Scientist: The target is the Toprim domain of Pseudomonas aeruginosa recombination protein RecR: SLLCVVEGPLDVFAVEQTGYRGRYFVLKGHLSPLDGLGPEAIGIPELEARIRDGAFSEVILATNPTVEGEATAHYIAQLLAGRGLTLSRIAHGVP

The starting nanobody, numbered sequentially along its chain, is: EVQLVESGGGVVQPGGSLRLSCAASGFTLSTSIMYWYRQAAGIERELIAAIPVDGGTPYVDSVKGRFTISRDNSENTMYLQMNSLRAEDTGLYYCARLLHPGERAPSAGGGHSWGQGTLVTVSS

Folding the sequences together gives this model.
Amino acid sequence: SLLCVVEGPLDVFAVEQTGYRGRYFVLKGHLSPLDGLGPEAIGIPELEARIRDGAFSEVILATNPTVEGEATAHYIAQLLAGRGLTLSRIAHGVP
Amino acid sequence: EVQLVESGGGVVQPGGSLRLSCAASGFTLSTSIMYWYRQAAGIERELIAAIPVDGGTPYVDSVKGRFTISRDNSENTMYLQMNSLRAEDTGLYYCARLLHPGERAPSAGGGHSWGQGTLVTVSS
């Protein structure tokens, strides 16, 4: 099964427009040294728990096509590496 | 004990080039996500580029194609090569660090560190 990770609730709408019908994990934003937003602040430990407790075969990193979104996706990809998951990256800039 | 020191700023004419350095101590730079920010007078800091541990180097559109972020593991230093500089690039440039995945974030600072900044002035 598939899990799609997005930065916020409105991004779910954008991903659904592509025809995706799998499950979502909605972060509380993106990693931001400027805003003091580290992994705990944006819900990454909760994402780890969701993946640990679920039966997902693929995680789609669908954070926004911004510097912050790409950095967040790379952080998550490193965190999840070596867990037997297929990791993929898609970027959304469409409202 | 974690320190970031920016250098290489200066005054340059439009169209010119500068290379900024971010020297790191207290951690291994190549195992952290590193960032460049800039701040013009009277506005908030703007993220302009990042260099993840093992991925591409994203840039904001306003600098894409003109700025290049890189790192030198032997010197524990990150760089920002700035070409084709414009007046709107004037500002104070900061580097920043986010903790490596698997490190425990200290309660202060949310798992990130900042340098003091280096000033870039592009004068017409």
């Amino acid at each position: 099964s598939l899990l799609c990770v997005v930065e916020g609730p409105l991004d779910v709408f954008a991903v659904e427009q592509t025809g995706y019908r799998g499950r979502y994990f909605v972060l509380k934003g993106h990693l931001s040294p400027l805003d003091g937003l580290g992994p705990e602040a944006i819900g990454i430990p909760e994402l780890e728990a969701r993946i640990r407790d679920g039966a997902f075969s693929e995680v789609i990193l669908a954070t926004n096509p911004t510097v912050e979104g790409e950095a967040t996706a790379h952080y998550i990809a490193q965190l999840l590496a070596g867990r037997g998951l297929t990791l993929s990256r898609i970027a959304h800039g469409v409202p | 004990e974690v320190q970031l020191v920016e250098s290489g700023g200066g005054v340059v004419q439009p169209g010119g080039s500068l290379r900024l350095s971010c020297a790191a101590s207290g951690f291994t730079l190549s195992t952290s996500i590193m960032y460049w920010y800039r701040q013009a007078a009277g506005i908030e800091r703007e993220l302009i580029a990042a260099i993840p541990v093992d991925g591409g180097t994203p840039y904001v559109d306003s600098v894409k194609g003109r700025f290049t972020i890189s790192r030198d593991n032997s010197e524990n230093t990150m760089y920002l090569q700035m070409n084709s500089l414009r007046a709107e690039d004037t500002g104070l440039y900061y580097c920043a660090r986010l903790l490596h995945p698997g490190e425990r974030a200290p309660s202060a600072g949310g798992g990130h560190s900042w340098g003091q900044g280096t000033l870039v002035t592009v004068s017409s």

All structures and outcomes here are model predictions, untested by experiment.

What does H112A in the binder's CDR3 do?

Colleague: It gives a better predicted binder, which becomes the running best. Histidine lies against target P33 and G36. Alanine keeps only P33, which binder L98 now reaches too. A small side chain may let the loop settle more closely around that proline.

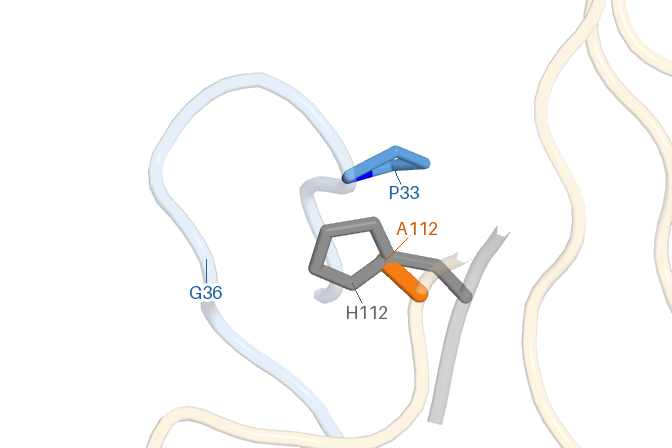
H112A beside target P33 and G36, with the old side chain gray, the new one orange and target residues blue. Only one of the repeated predictions is pictured each time, with dashes for its possible hydrogen bonds; the text follows the consensus of the predictions, so the two can differ.

Scientist: And P58R, in CDR2?

Colleague: That is predicted to destabilize the complex severely, so proline stays. It rests against target V67 and E70, whereas the arginine mutant cannot be placed reliably. Pairing arginine with E70 sounds attractive, but the site may not accommodate so long a side chain.

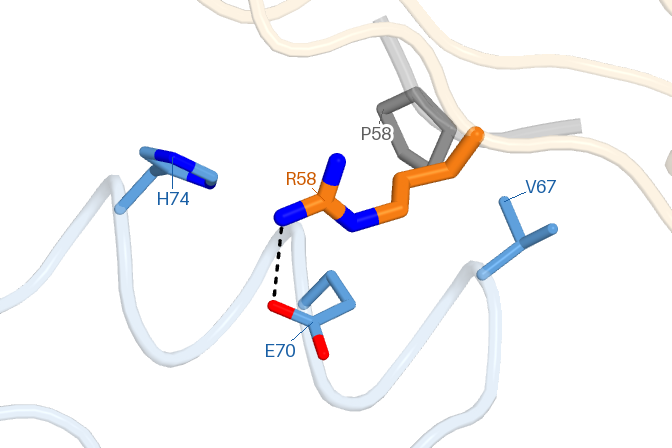
P58R with target V67, E70 and H74.

Scientist: What about G109S in CDR3?

Colleague: It is computed to be neutral and is not kept. Glycine has no stable contact, and serine only grazes target P33 and G36. Other shifts may offset each other: binder D54 gains a hydrogen bond to target H74, for instance, while binder Y37 loses its bond to the backbone of target L34.

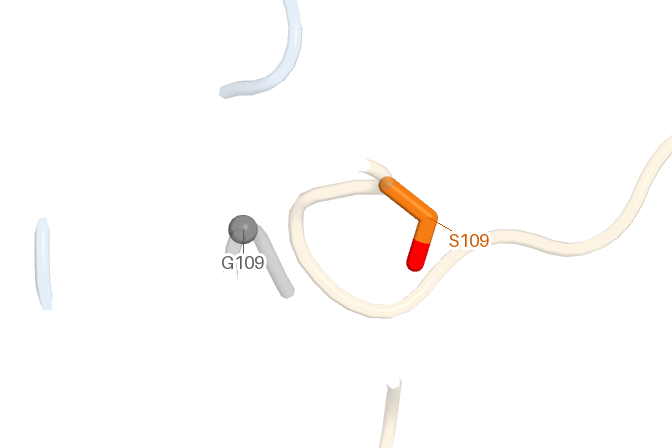
G109S, with the old binder laid onto the new pose and no target residue near enough to draw.

Scientist: How does H100F, in the same loop, fare?

Colleague: Predicted binding hardly moves, and histidine remains. Phenylalanine meets target Y75 where histidine has no lasting partner, and binder P101 reaches target P39. An added aromatic contact does not necessarily bring a benefit.

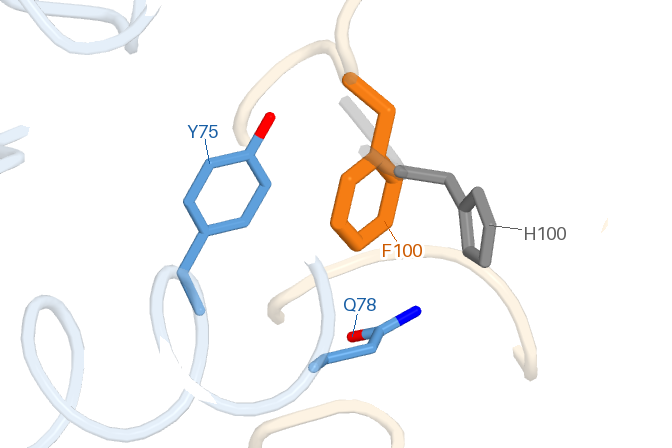
H100F with target Y75 and Q78.

Scientist: What happens with V53T in CDR2?

Colleague: The mutant is a comparable predicted binder, so valine stays. The similarly shaped threonine preserves the packing against target Q78 and adds a hydrogen bond to it. That bond may only repay the cost of taking the polar groups out of water.

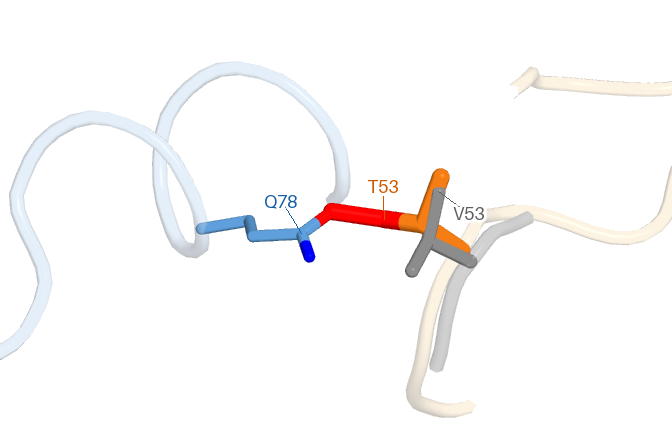
V53T with target Q78.

Scientist: And P52F, next door?

Colleague: This mutation is predicted to stabilize the complex and joins H112A in the running best. Proline touches only target H74, while phenylalanine spans E70, A71 and H74 along the helix. Binder I33 and D54 also close in on H74, and the backbone of binder V53 hydrogen-bonds to it, though binder P58 loses target E70. The ring plausibly fills space that proline leaves open.

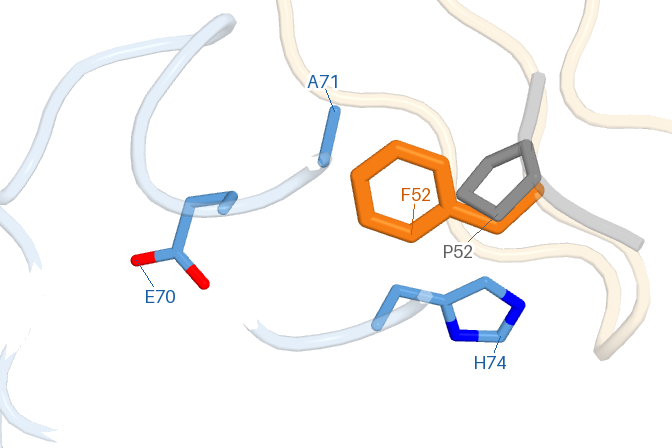
P52F with target E70, A71 and H74.

Scientist: What does T31N do in CDR1?

Colleague: It leaves predicted binding about the same and is set aside. Threonine only brushes target Q78, and asparagine makes no persistent contact, so there seems little to lose.

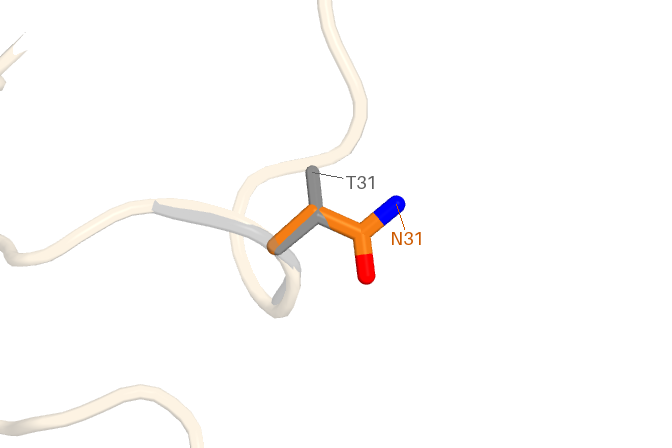
T31N, with no target residue close enough to show.

Scientist: What about G109S in CDR3, now with F52 present?

Colleague: Again the computed effect is negligible, and glycine stays. This time glycine skims target P33 and G36, and serine has no regular partner. A salt bridge appears between binder R104 and target E48, without evident benefit.

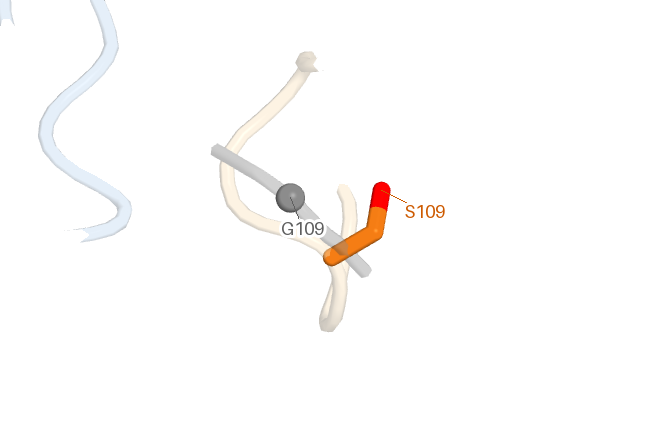
G109S, with no target residue within drawing range.

Scientist: How does F52N in CDR2 compare?

Colleague: It is a poorer predicted binder, so phenylalanine is retained. Asparagine holds target H74 but gives up E70 and A71. Binder Y35 also loses target A71, and the backbone bond from binder V53 to target H74 goes. New contacts elsewhere apparently cannot compensate, which supports a broad ring at this spot.

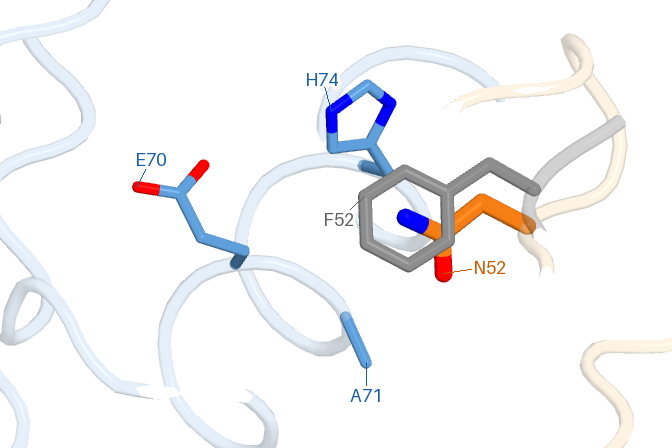
F52N with target E70, A71 and H74.

Scientist: And P58L, further along CDR2?

Colleague: It is computed to be strongly unfavorable and is dropped. Leucine keeps proline's contact with target V67 and adds E70, but binder I33 and Y35 both lose target A71, and I33 also loses target H74. Since arginine fares badly too, proline's compactness or rigid backbone may be what seats this face of the binder.

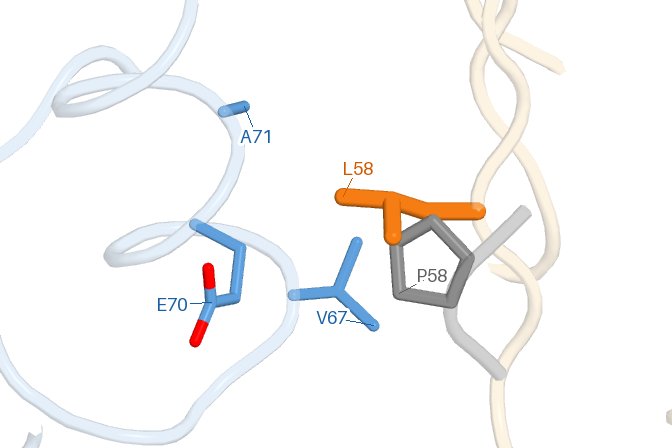
P58L with target V67, E70 and A71.

Scientist: What comes of L99I in CDR3?

Colleague: Predicted stability is essentially unchanged, and leucine remains. A faint contact with target Y75 gives way to packing against target P39. Either of these hydrophobic isomers seems acceptable here.

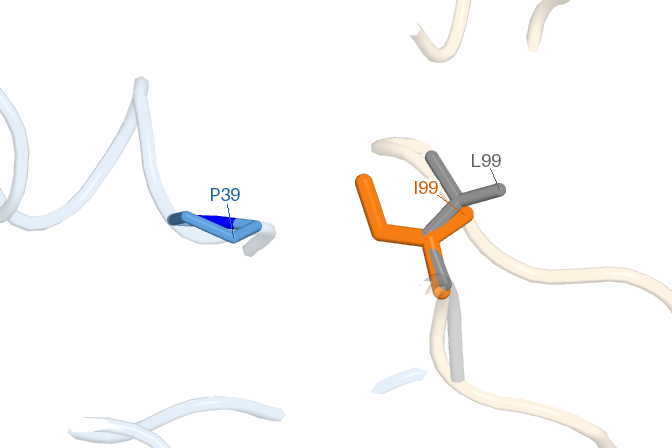
L99I with target P39.

Scientist: What about T31D in CDR1?

Colleague: That is neutral in the predictions and is not adopted. Aspartate, like threonine, just skirts target Q78. Together with the asparagine mutant, this suggests a peripheral position that tolerates small polar residues, even a charged one.

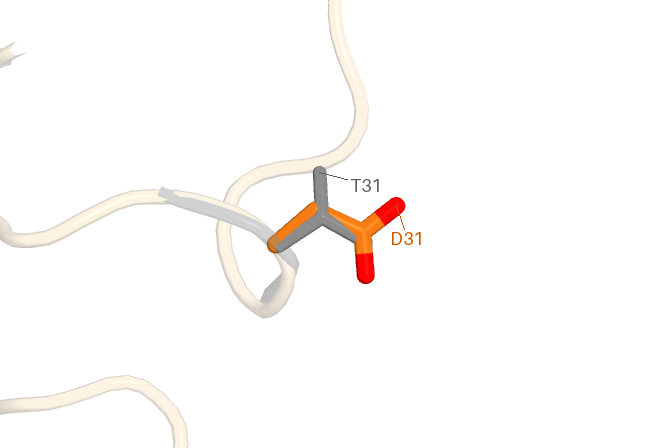
T31D, with no target residue near enough to appear.

Scientist: And H100P in CDR3?

Colleague: It is computed to be favorable and enters the running best. Histidine lightly touches target Y75 and Q78, and proline only grazes Y75, so the contacts don't explain the gain. Proline may hold the loop in a useful shape, which would fit the lack of benefit from phenylalanine here.

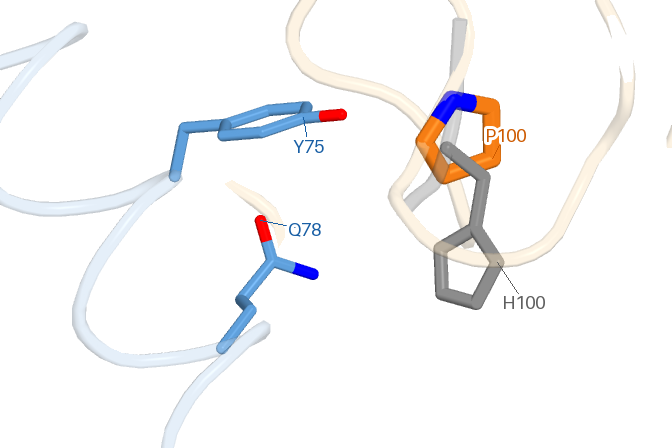
H100P with target Y75 and Q78.

Scientist: How does V53H in CDR2 do?

Colleague: It makes neither a better nor a poorer predicted binder, so valine stays. Histidine keeps the packing and backbone hydrogen bond with target H74. It loses target Q78, which bonds to the backbone of binder T31 instead. A bond made by the backbone needs no particular side chain, perhaps explaining the tolerance at position 53.

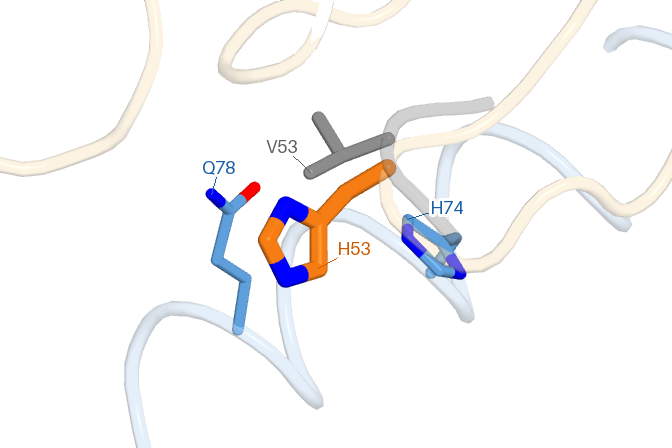
V53H with target H74 and Q78.

Scientist: What does G111F do in CDR3?

Colleague: The mutant is a better predicted binder and becomes the running best. Glycine has no stable contact, whereas phenylalanine lies across target P33, G36, L37, G38 and P39. Glycines leave the target's backbone accessible and prolines offer nonpolar surface, so a flat ring probably fits well. That seems to outweigh binder Y37 losing target P33 and binder L98 losing target L31.

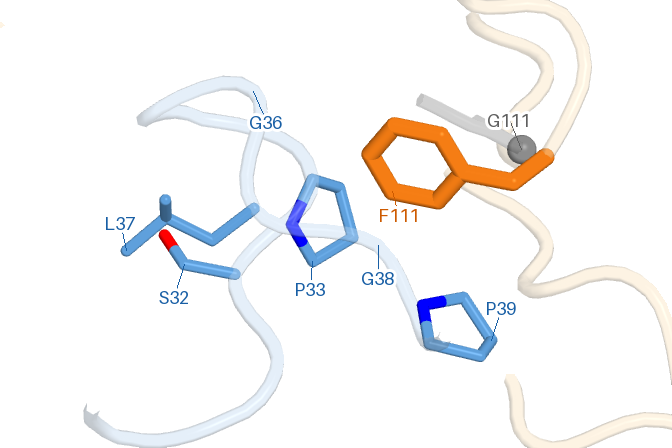
G111F with target S32, P33 and G36 through P39.

Scientist: And L98F, in the same loop?

Colleague: It is predicted to destabilize the complex slightly, so leucine is kept. Phenylalanine retains target Y75 and adds L31, P33 and P39, but binder F111 loses its hold on target P33. The two rings may be competing for the same surface.

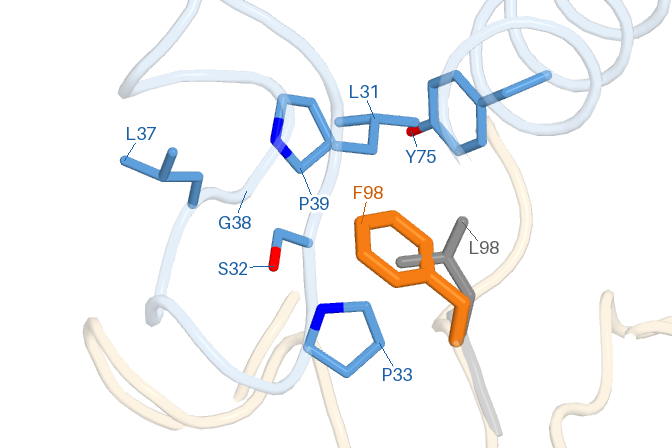
L98F with target residues including L31, P33, P39 and Y75.

Scientist: What about F111W in CDR3?

Colleague: The two are about equal as predicted binders, and phenylalanine stays. Tryptophan covers the same target patch and extends to S32. Phenylalanine presumably already buries the surface that matters.

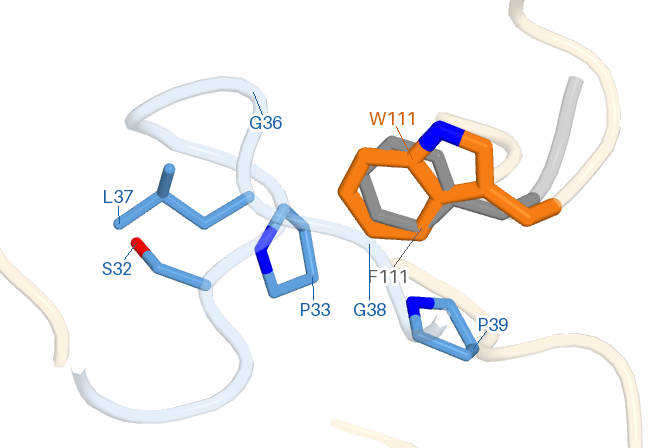
F111W with target S32, P33 and G36 through P39.

Scientist: How does I33T in CDR1 turn out?

Colleague: Computed binding scarcely changes, and isoleucine remains. It sits against target A71, H74 and Y75, while threonine makes only glancing contact with H74 and Q78. The contacts don't explain why losing that packing costs so little.

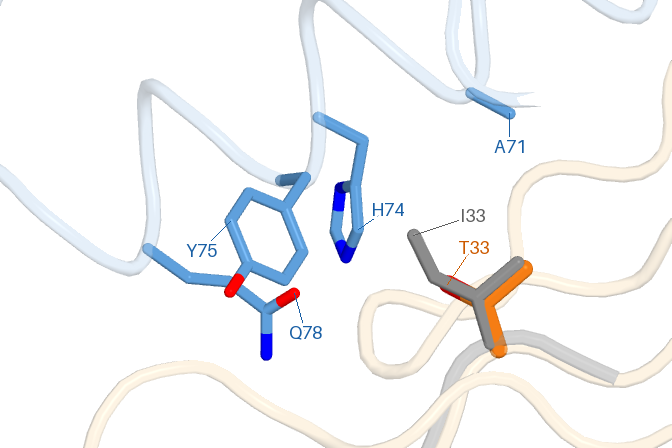
I33T with target A71, H74, Y75 and Q78.

Scientist: And F111S in CDR3?

Colleague: That is computed to be unfavorable and is not carried forward. The ring's broad coverage shrinks to light touches on target L37, G38 and P39. Binder Y37 and L98 regain target P33 and L31, respectively, and binder R104 forms a salt bridge with target E40, but these apparently fall short. Serine, like glycine, seems too small to cover the patch.

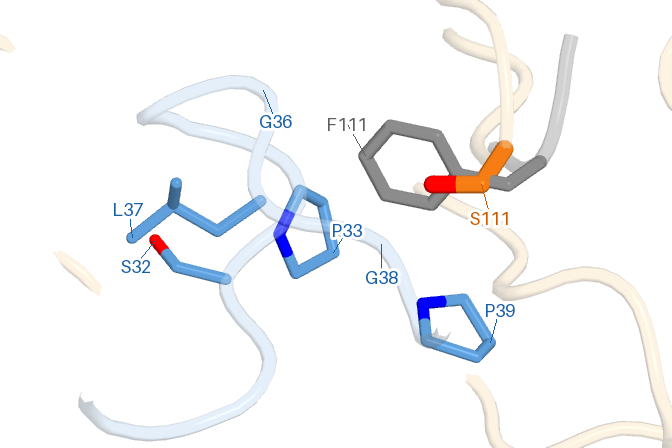
F111S with target S32, P33 and G36 through P39.

Scientist: Which design is best overall?

Colleague: The one combining P52F, H100P, G111F and H112A, a far better predicted binder than the start, with a confidently modelled interface. Its sequence is: EVQLVESGGGVVQPGGSLRLSCAASGFTLSTSIMYWYRQAAGIERELIAAIFVDGGTPYVDSVKGRFTISRDNSENTMYLQMNSLRAEDTGLYYCARLLPPGERAPSAGGFASWGQGTLVTVSS

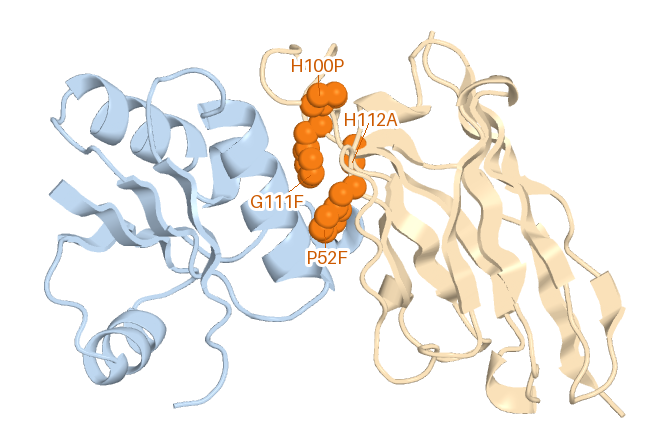
The whole final complex, with the target pale blue, the binder pale orange and side chains that differ from the start as orange spheres.

Scientist: So what does this target want from a binder?

Colleague: The predictions favor mostly nonpolar coverage of two surfaces. On the target helix from V67 to L79, binder F52 covers E70, A71 and H74, accompanied by binder I33, Y35, L47, P58, L98 and P101 and a backbone hydrogen bond from V53. On the target stretch from P33 to P39, binder F111 spreads over the loop, while framework residues Y37, R45 and W114 gather around target L34.

In the binder, they favor phenylalanine at 52, phenylalanine or tryptophan at 111, a small alanine at 112, and prolines at 58 and 100. They argue most strongly against arginine or leucine at 58, plainly against small polar residues at 52 or 111, and mildly against a ring at 98 alongside F111. The mutations tried at 31, 33, 53, 99 and 109 make little predicted difference, even when they bring a new hydrogen bond or salt bridge.